The binder covers a largely helical face of Endonuclease III from Xanthobacteraceae, where a patch of nonpolar side chains is bordered by charged and polar ones. All structures here are computed, so every effect on binding is a prediction and not a measurement.

The target sequence is MVTKRAQEICAVLVRLAAPDLSPKQLFDAVRQEFPDATRKEIVRAAFLAVITTADADCNKARKLQSFALAERPVAGTEI

The starting design, a 73-residue minibinder, is SSIIDILDDVFDDILDAFQENPDLLAMLASGSPKDRKRIKRAISILVSDYGPALSTDESIEQLIDLLTARASA

The binder meets the target mainly through its second and fourth helices. Each trial makes substitutions in the parent, the best binder up to that point.

What happens with Asp9 to His, Leu24 to Ile and Arg41 to Tyr? Asp9 and Arg41 form salt bridges with target Arg72 and Asp55 respectively, while Leu24, in the third helix, rests on target Leu48 and Ile51.

The variant ranks far lower, with no reliable placement on the target. Removing two charge pairs at once may be the cause.

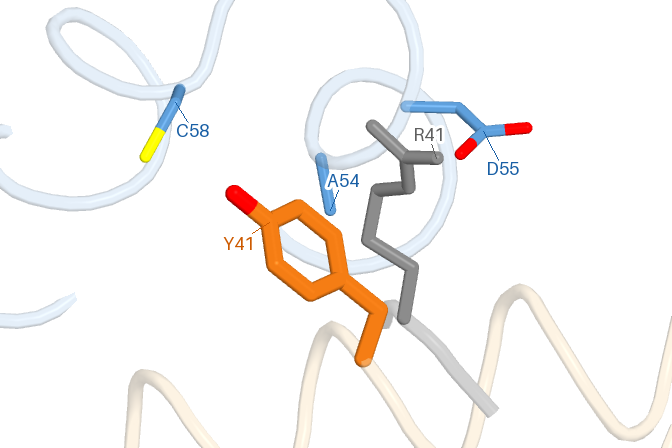
Arg41 to Tyr near target Ala54, Asp55 and Cys58, with the old side chain gray, the new one orange and target residues blue. These views use one predicted model apiece and draw its polar contacts as dashes; only those that persist from model to model count as bonds in the text.

How does the binder fare with Asp9 to Asn, Asp16 to Ser and Pro22 to Lys? The original residues meet target Arg72, Arg44 and Val2, in that order.

It comes out far behind in the prediction, and its position is uncertain. The second helix gives up two negative charges facing arginines, though neither can be singled out.

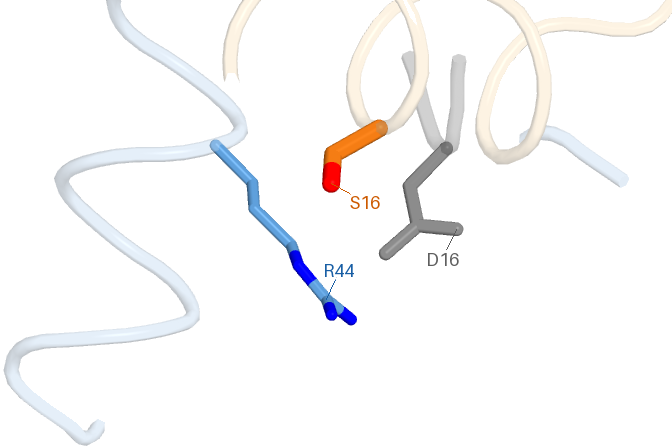
Asp16 to Ser beside target Arg44.

What about Val10 to Gln, Ala17 to Trp and Leu24 to Glu? Val10 lies against target Phe47 and Arg72, and the other two touch target Leu48.

This is a much poorer predicted binder, without a dependable pose. Tryptophan may be too large for alanine's space, and glutamine too polar for valine's.

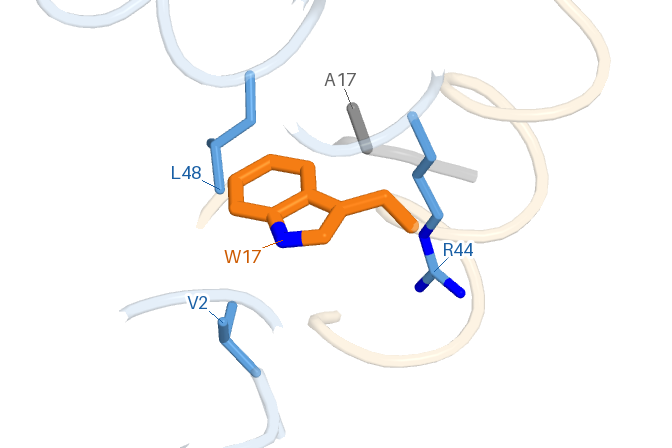
Ala17 to Trp with target Val2, Arg44 and Leu48.

What follows from Glu20 to Ala, Tyr50 to Phe and Ala73 to Gln? Glu20 grazes the target's N-terminus and Arg44, loop residue Tyr50 brushes target Leu69, and Ala73 has no lasting contact.

The design ranks higher and becomes the parent. Ala20 lightly touches target Val2, Thr3 and Gln7, Phe50 stays near Leu69, and Gln73 remains off the interface. Alanine may steady the second helix, but such faint contacts do not explain the gain.

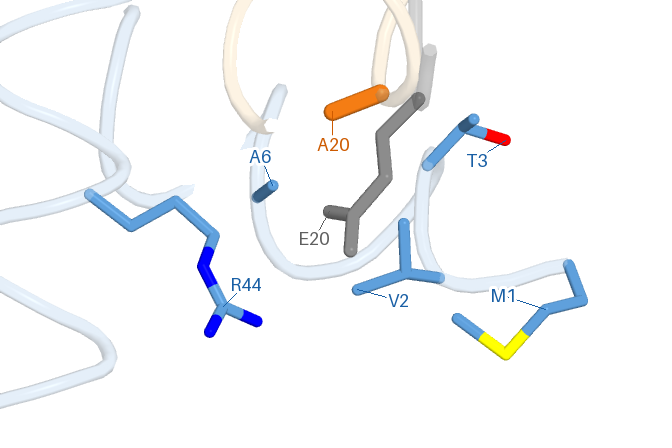
Glu20 to Ala among target Met1, Val2, Thr3, Ala6 and Arg44.

How do Asp13 to Ala, Arg38 to Lys and Asp49 to Glu compare with this parent? Asp13 sits against target Phe47, Arg38 just reaches target Asp55, and Asp49 leans on target Leu69.

Binding is predicted to be much weaker, and no clear complex emerges. Two substitutions preserve charge, so the loss of Asp13's carboxylate is a plausible but unproven cause.

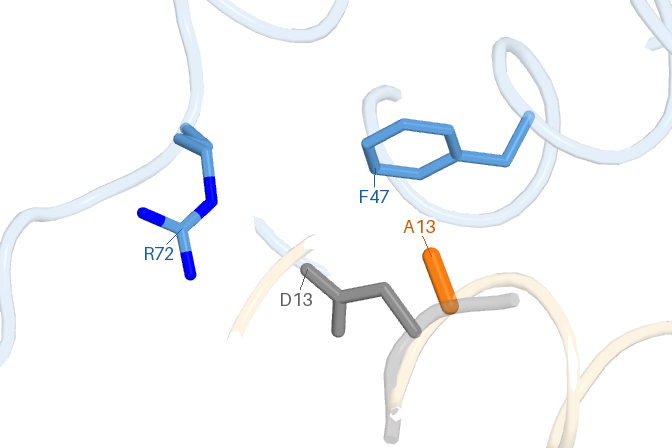
Asp13 to Ala, overlaid on the parent's pose, with target Phe47 and Arg72.

What if Leu46 to Lys accompanies Phe50 to Asn? Leu46, in the fourth helix, nestles among target Phe47, Val50 and Ile51 and makes a backbone hydrogen bond to target Gln65. Phe50 skims target Leu69.

The pair ranks far lower and leaves the binding mode unresolved. Burying lysine's charge in a nonpolar patch is probably costly, since it must shed water without gaining a partner.

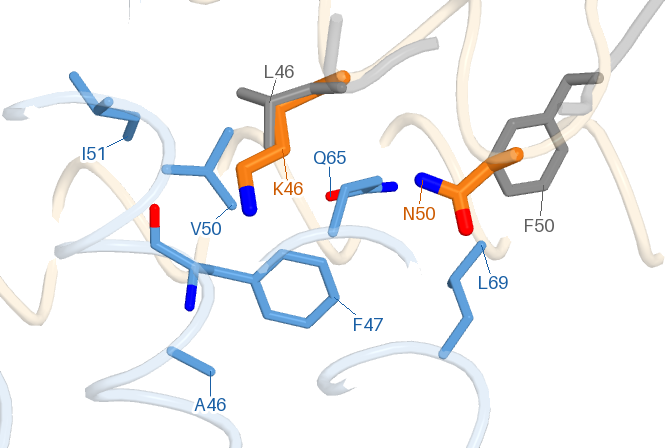
Leu46 to Lys and Phe50 to Asn, overlaid on the parent's pose, with target Phe47, Val50, Ile51, Gln65 and Leu69.

Where do Ala20 to Lys, Arg41 to Lys and Leu46 to Tyr lead? Ala20 lies near the target's N-terminus, Arg41 meets target Ala54 and Asp55, and Leu46 covers the nonpolar patch.

The variant falls far behind in the prediction, with no trustworthy pose. Tyrosine's ring may crowd the patch, and lysine may not reproduce arginine's reach and hydrogen bonding.

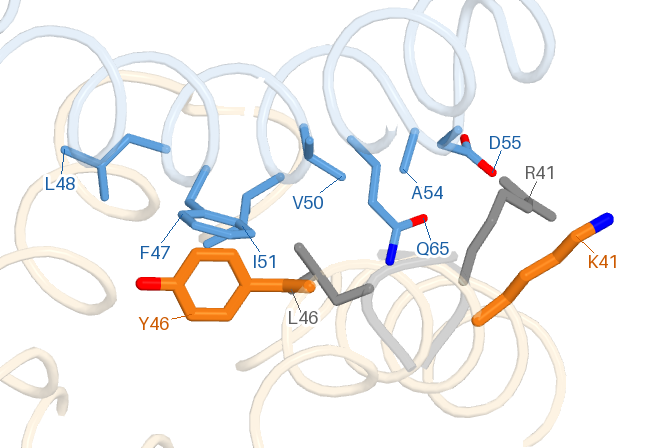
Leu46 to Tyr and Arg41 to Lys facing target Phe47, Val50, Ile51, Ala54 and Asp55.

What is the effect of Arg38 to Met, Ile45 to Met and Asp49 to Glu? Ile45 spans target Val50, Ala54, Cys58, Ala61 and Arg62, while Arg38 borders target Asp55 and Asp49 touches target Leu69.

The design is predicted to bind more weakly. Met38 and Glu49 keep the same neighbors, but Met45 retains only Cys58 and Arg62. Binder Arg41 also leaves target Ala54, and Leu46 loses its hydrogen bond. Branched isoleucine may seat the fourth helix better than flexible methionine.

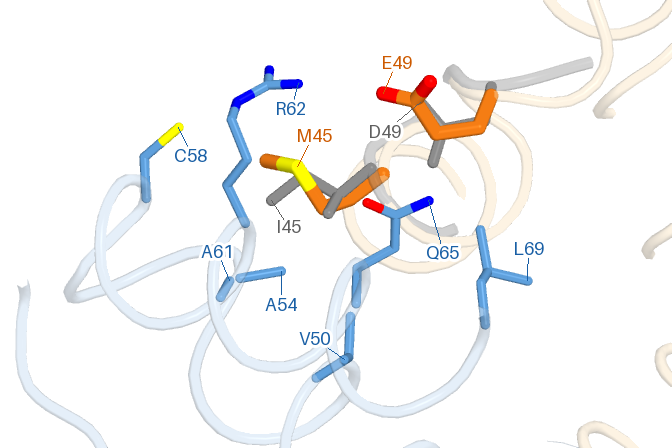
Ile45 to Met and Asp49 to Glu with target Val50, Ala54, Cys58, Arg62 and Leu69.

How does the second helix take Asp13 to Glu, Asp16 to Asn and Ala20 to Pro? In the parent, Asp13 touches target Phe47, Asp16 pairs with target Arg44, and Ala20 skirts the target's N-terminus.

This trial ranks far lower and yields no credible placement. Proline lacks the backbone hydrogen that helices rely on and could distort this one's end.

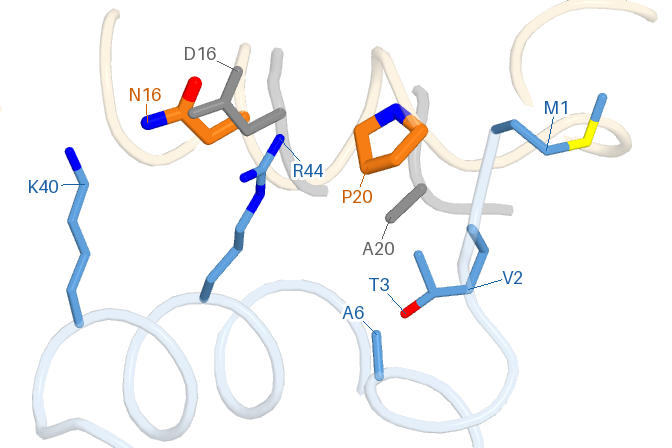
Ala20 to Pro and Asp16 to Asn near target Val2, Thr3, Lys40 and Arg44.

What comes of Phe18 to Arg, Ala20 to Ser and Leu24 to Ile? Phe18 and Leu24 both press on target Ile51, and Ala20 grazes target Gln7.

The result is a far poorer predicted binder whose contacts cannot be trusted. Replacing an aromatic ring with a charged group probably spoils the nonpolar cover over Ile51.

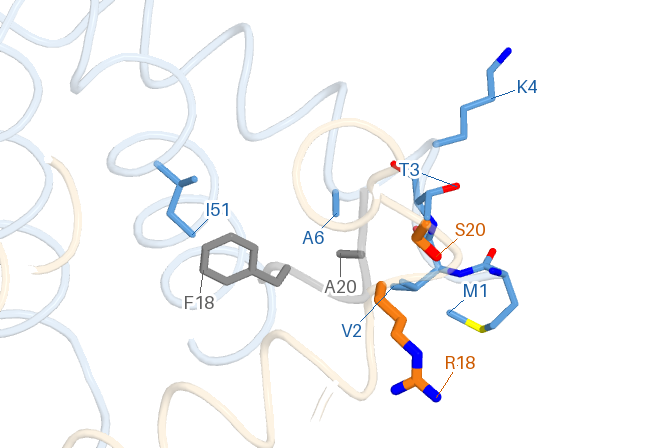
Ala20 to Ser and Phe18 to Arg, overlaid on the parent's pose, with target Val2, Thr3 and Ile51.

And Val10 to Asp, Arg41 to Met and Leu46 to Ile? Val10 and Leu46 share target Phe47, while Arg41 bridges to target Asp55.

Together they rank far lower, with no settled pose. A new charge against Phe47 and the missing salt bridge are both plausible causes, and this trial cannot separate them from isoleucine's effect.

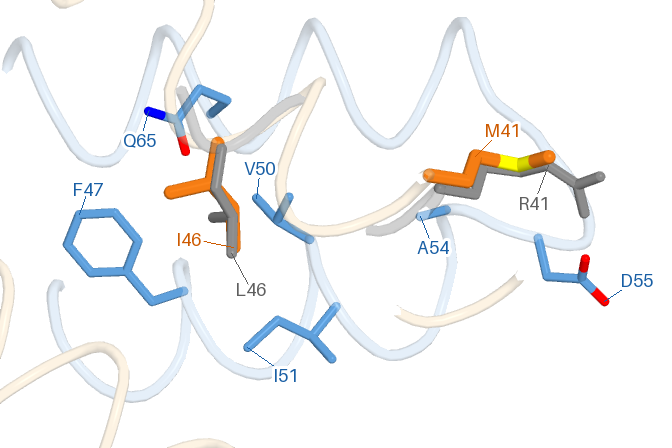
Leu46 to Ile and Arg41 to Met with target Phe47, Val50, Ile51 and Asp55.

What do Asp13 to Glu, Ala17 to Lys and Leu46 to Asn do? All three original residues contact target Phe47, and Ala17 also meets target Leu48.

The variant is predicted to bind much more weakly and cannot be placed with confidence. Lysine and asparagine are likely too polar for this hydrophobic surface.

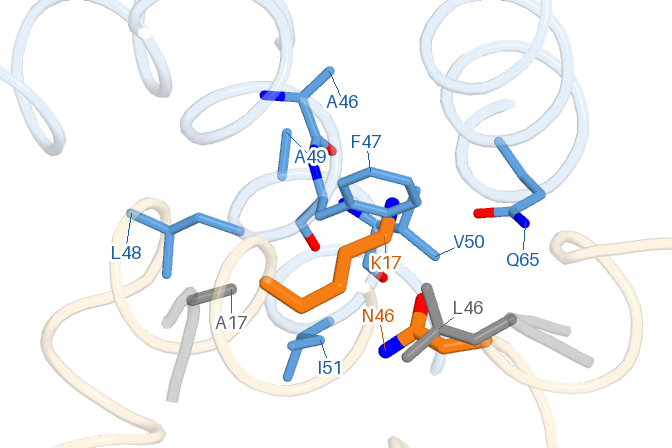
Leu46 to Asn and Ala17 to Lys, overlaid on the parent's pose, with target Phe47, Leu48, Val50 and Ile51.

How about Asp9 to Tyr, Val10 to Arg and Phe18 to Met? Asp9 and Val10 both engage target Arg72, and Phe18 rests on target Ile51.

This combination lands far behind in the prediction, its orientation unclear. Removing an acid and adding a positive charge may turn attraction to Arg72 into repulsion.

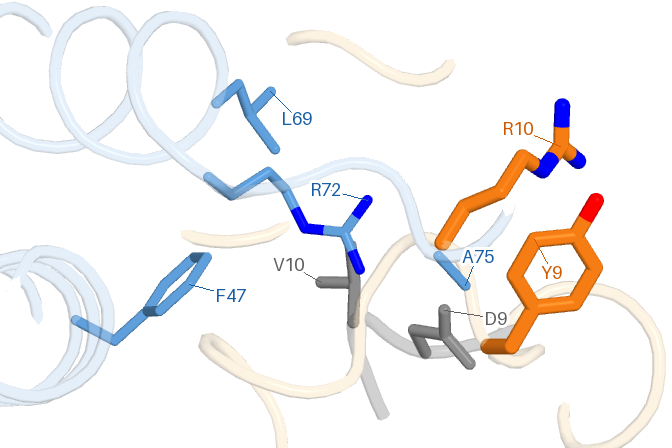
Val10 to Arg and Asp9 to Tyr, overlaid on the parent's pose, with target Phe47, Leu69 and Arg72.

What if Ala17 to Phe joins Asn21 to Lys? Ala17 fits against target Phe47 and Leu48, and loop residue Asn21 brushes target Gln7, Leu48 and Thr52.

The design ranks far lower, with no convincing complex. Tryptophan, lysine and phenylalanine at position 17 all accompany large losses, suggesting a size limit, although none is tested alone.

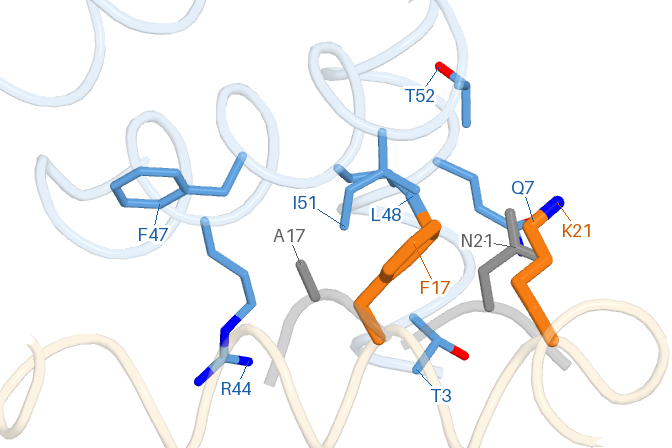
Ala17 to Phe and Asn21 to Lys with target Gln7, Phe47, Leu48 and Thr52.

What results from Asp12 to Glu and Leu24 to Glu? Asp12 has no persistent target contact, and Leu24 lies on target Ile51.

The variant is predicted to bind more tightly, and both substitutions carry forward. Glu24 keeps Ile51 and adds target Thr52, Glu12 stays off the interface, and binder Asp16 loses its salt bridge. Glutamate's methylenes may supply packing while its charge stays in water. Its tolerance here suggests that the earlier loss involving Glu24 owes more to Gln10 or Trp17.

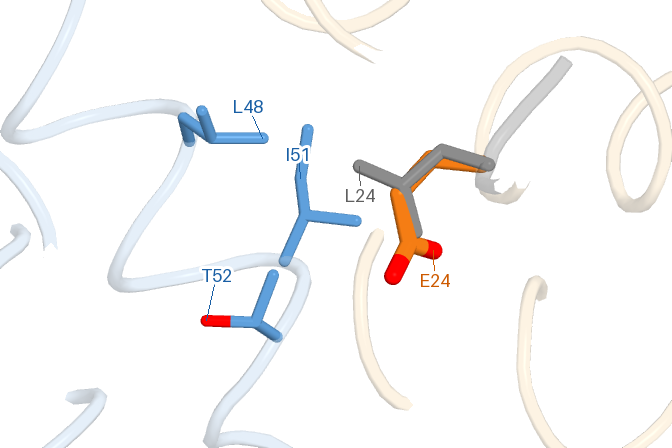
Leu24 to Glu beside target Leu48, Ile51 and Thr52.

How does the new parent respond to Ile14 to Val and Asp49 to Gln? Ile14 makes no regular contact with the target, while Asp49 touches target Leu69.

The variant ranks lower. Val14 reaches target Phe47, Gln49 keeps Leu69, and binder Asp16, Asn21 and Pro22 gain interactions with target Arg44, Gln7 and Thr3 respectively. These added contacts leave the decline unexplained.

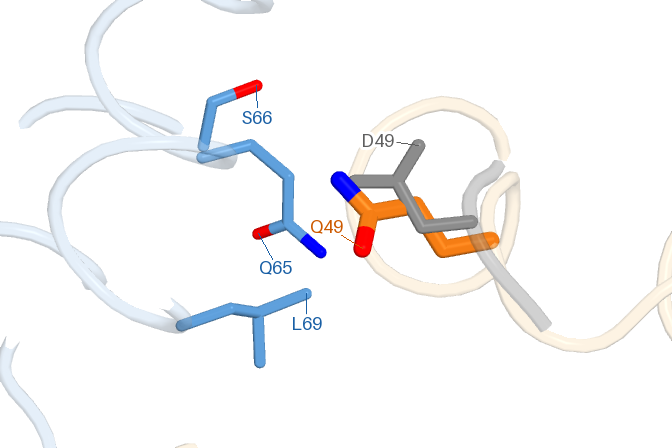
Asp49 to Gln with target Gln65, Ser66 and Leu69.

What happens with Asp16 to Ala, Asn21 to Ser and Leu46 to Ile? Asp16 lies against target Arg44, Asn21 against target Leu48, and Leu46 against target Phe47, Val50 and Ile51.

This design comes out ahead in the prediction and becomes the parent. Ala16 and Ser21 keep those neighbors, while Ile46 trades Ile51 for packing against target Gln65 and preserves the backbone hydrogen bond. Binder Asp13 gains a salt bridge to Arg44, and Ala20 a backbone hydrogen bond to target Gln7. Trimming position 16 may free Arg44 to pair with Asp13, though no single substitution can take the credit.

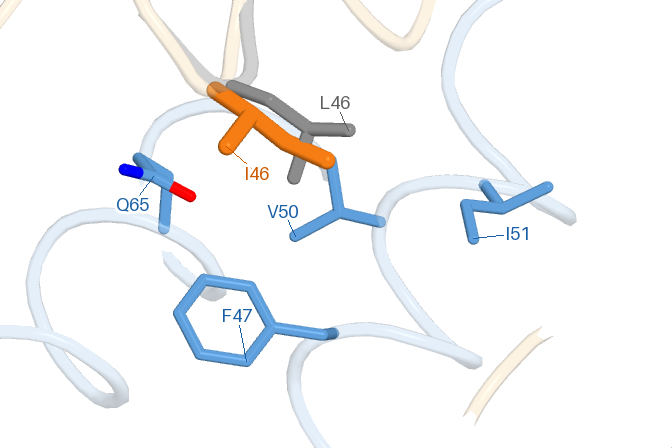
Leu46 to Ile among target Phe47, Val50, Ile51 and Gln65.

What do Ile14 to Val and Asp49 to Gln do in this parent, alongside Gly31 to Asp? Only Asp49 has a steady partner, target Leu69.

The variant ranks about level, so the parent stays. Val14 again meets target Phe47, Gln49 keeps Leu69 and hydrogen-bonds to target Ser66, and Asp31, in a loop, finds no partner. Once more, extra contacts bring no predicted gain.

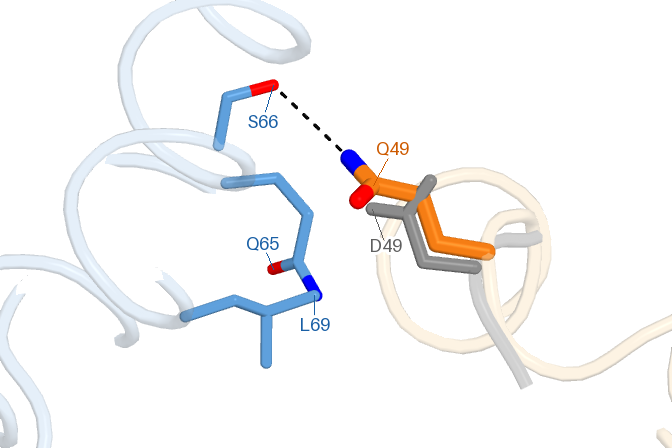
Asp49 to Gln near target Gln65, Ser66 and Leu69.

The best design overall ranks far higher than the start and has a confidently modeled interface. It carries Asp12 to Glu, Asp16 to Ala, Glu20 to Ala, Asn21 to Ser, Leu24 to Glu, Leu46 to Ile, Tyr50 to Phe and Ala73 to Gln.

Its sequence is SSIIDILDDVFEDILAAFQASPDELAMLASGSPKDRKRIKRAISIIVSDFGPALSTDESIEQLIDLLTARASQ

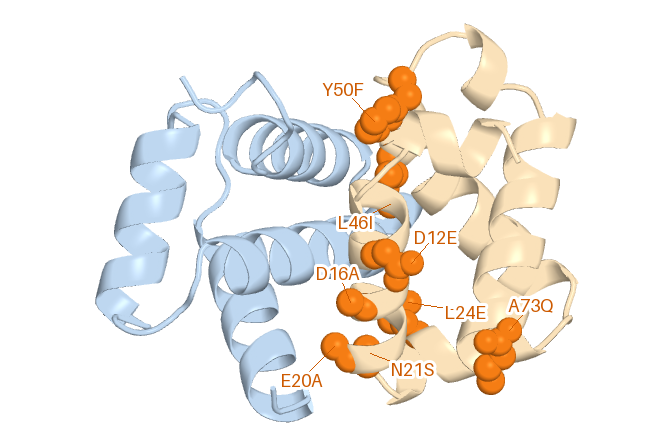
The final complex, with the target pale blue, the binder pale orange and side chains that differ from the start as orange spheres.

The predictions favor nonpolar cover for target Phe47, Leu48, Val50 and Ile51, supplied by binder Val10, a small Ala17, aromatic Phe18, Ala42, branched Ile45, and leucine or isoleucine at 46. Around that core they favor complementary charges, with binder Asp13 facing target Lys40 and Arg44, and binder Arg38 and Arg41 beside target Asp55. Small side chains suit binder positions 16, 20 and 21, glutamate suits 24, and Asp49 and Phe50 cover target Leu69.

Because substitutions come in groups, the cautions are inferences too. The predictions argue against charged or polar residues at binder positions 10, 18 and 46, bulk at 17, methionine at 45 and proline at 20. Every variant replacing Asp9, Asp13 or Arg41 ranks far lower, so these are best kept, even though Asp9's salt bridge is not among the final contacts.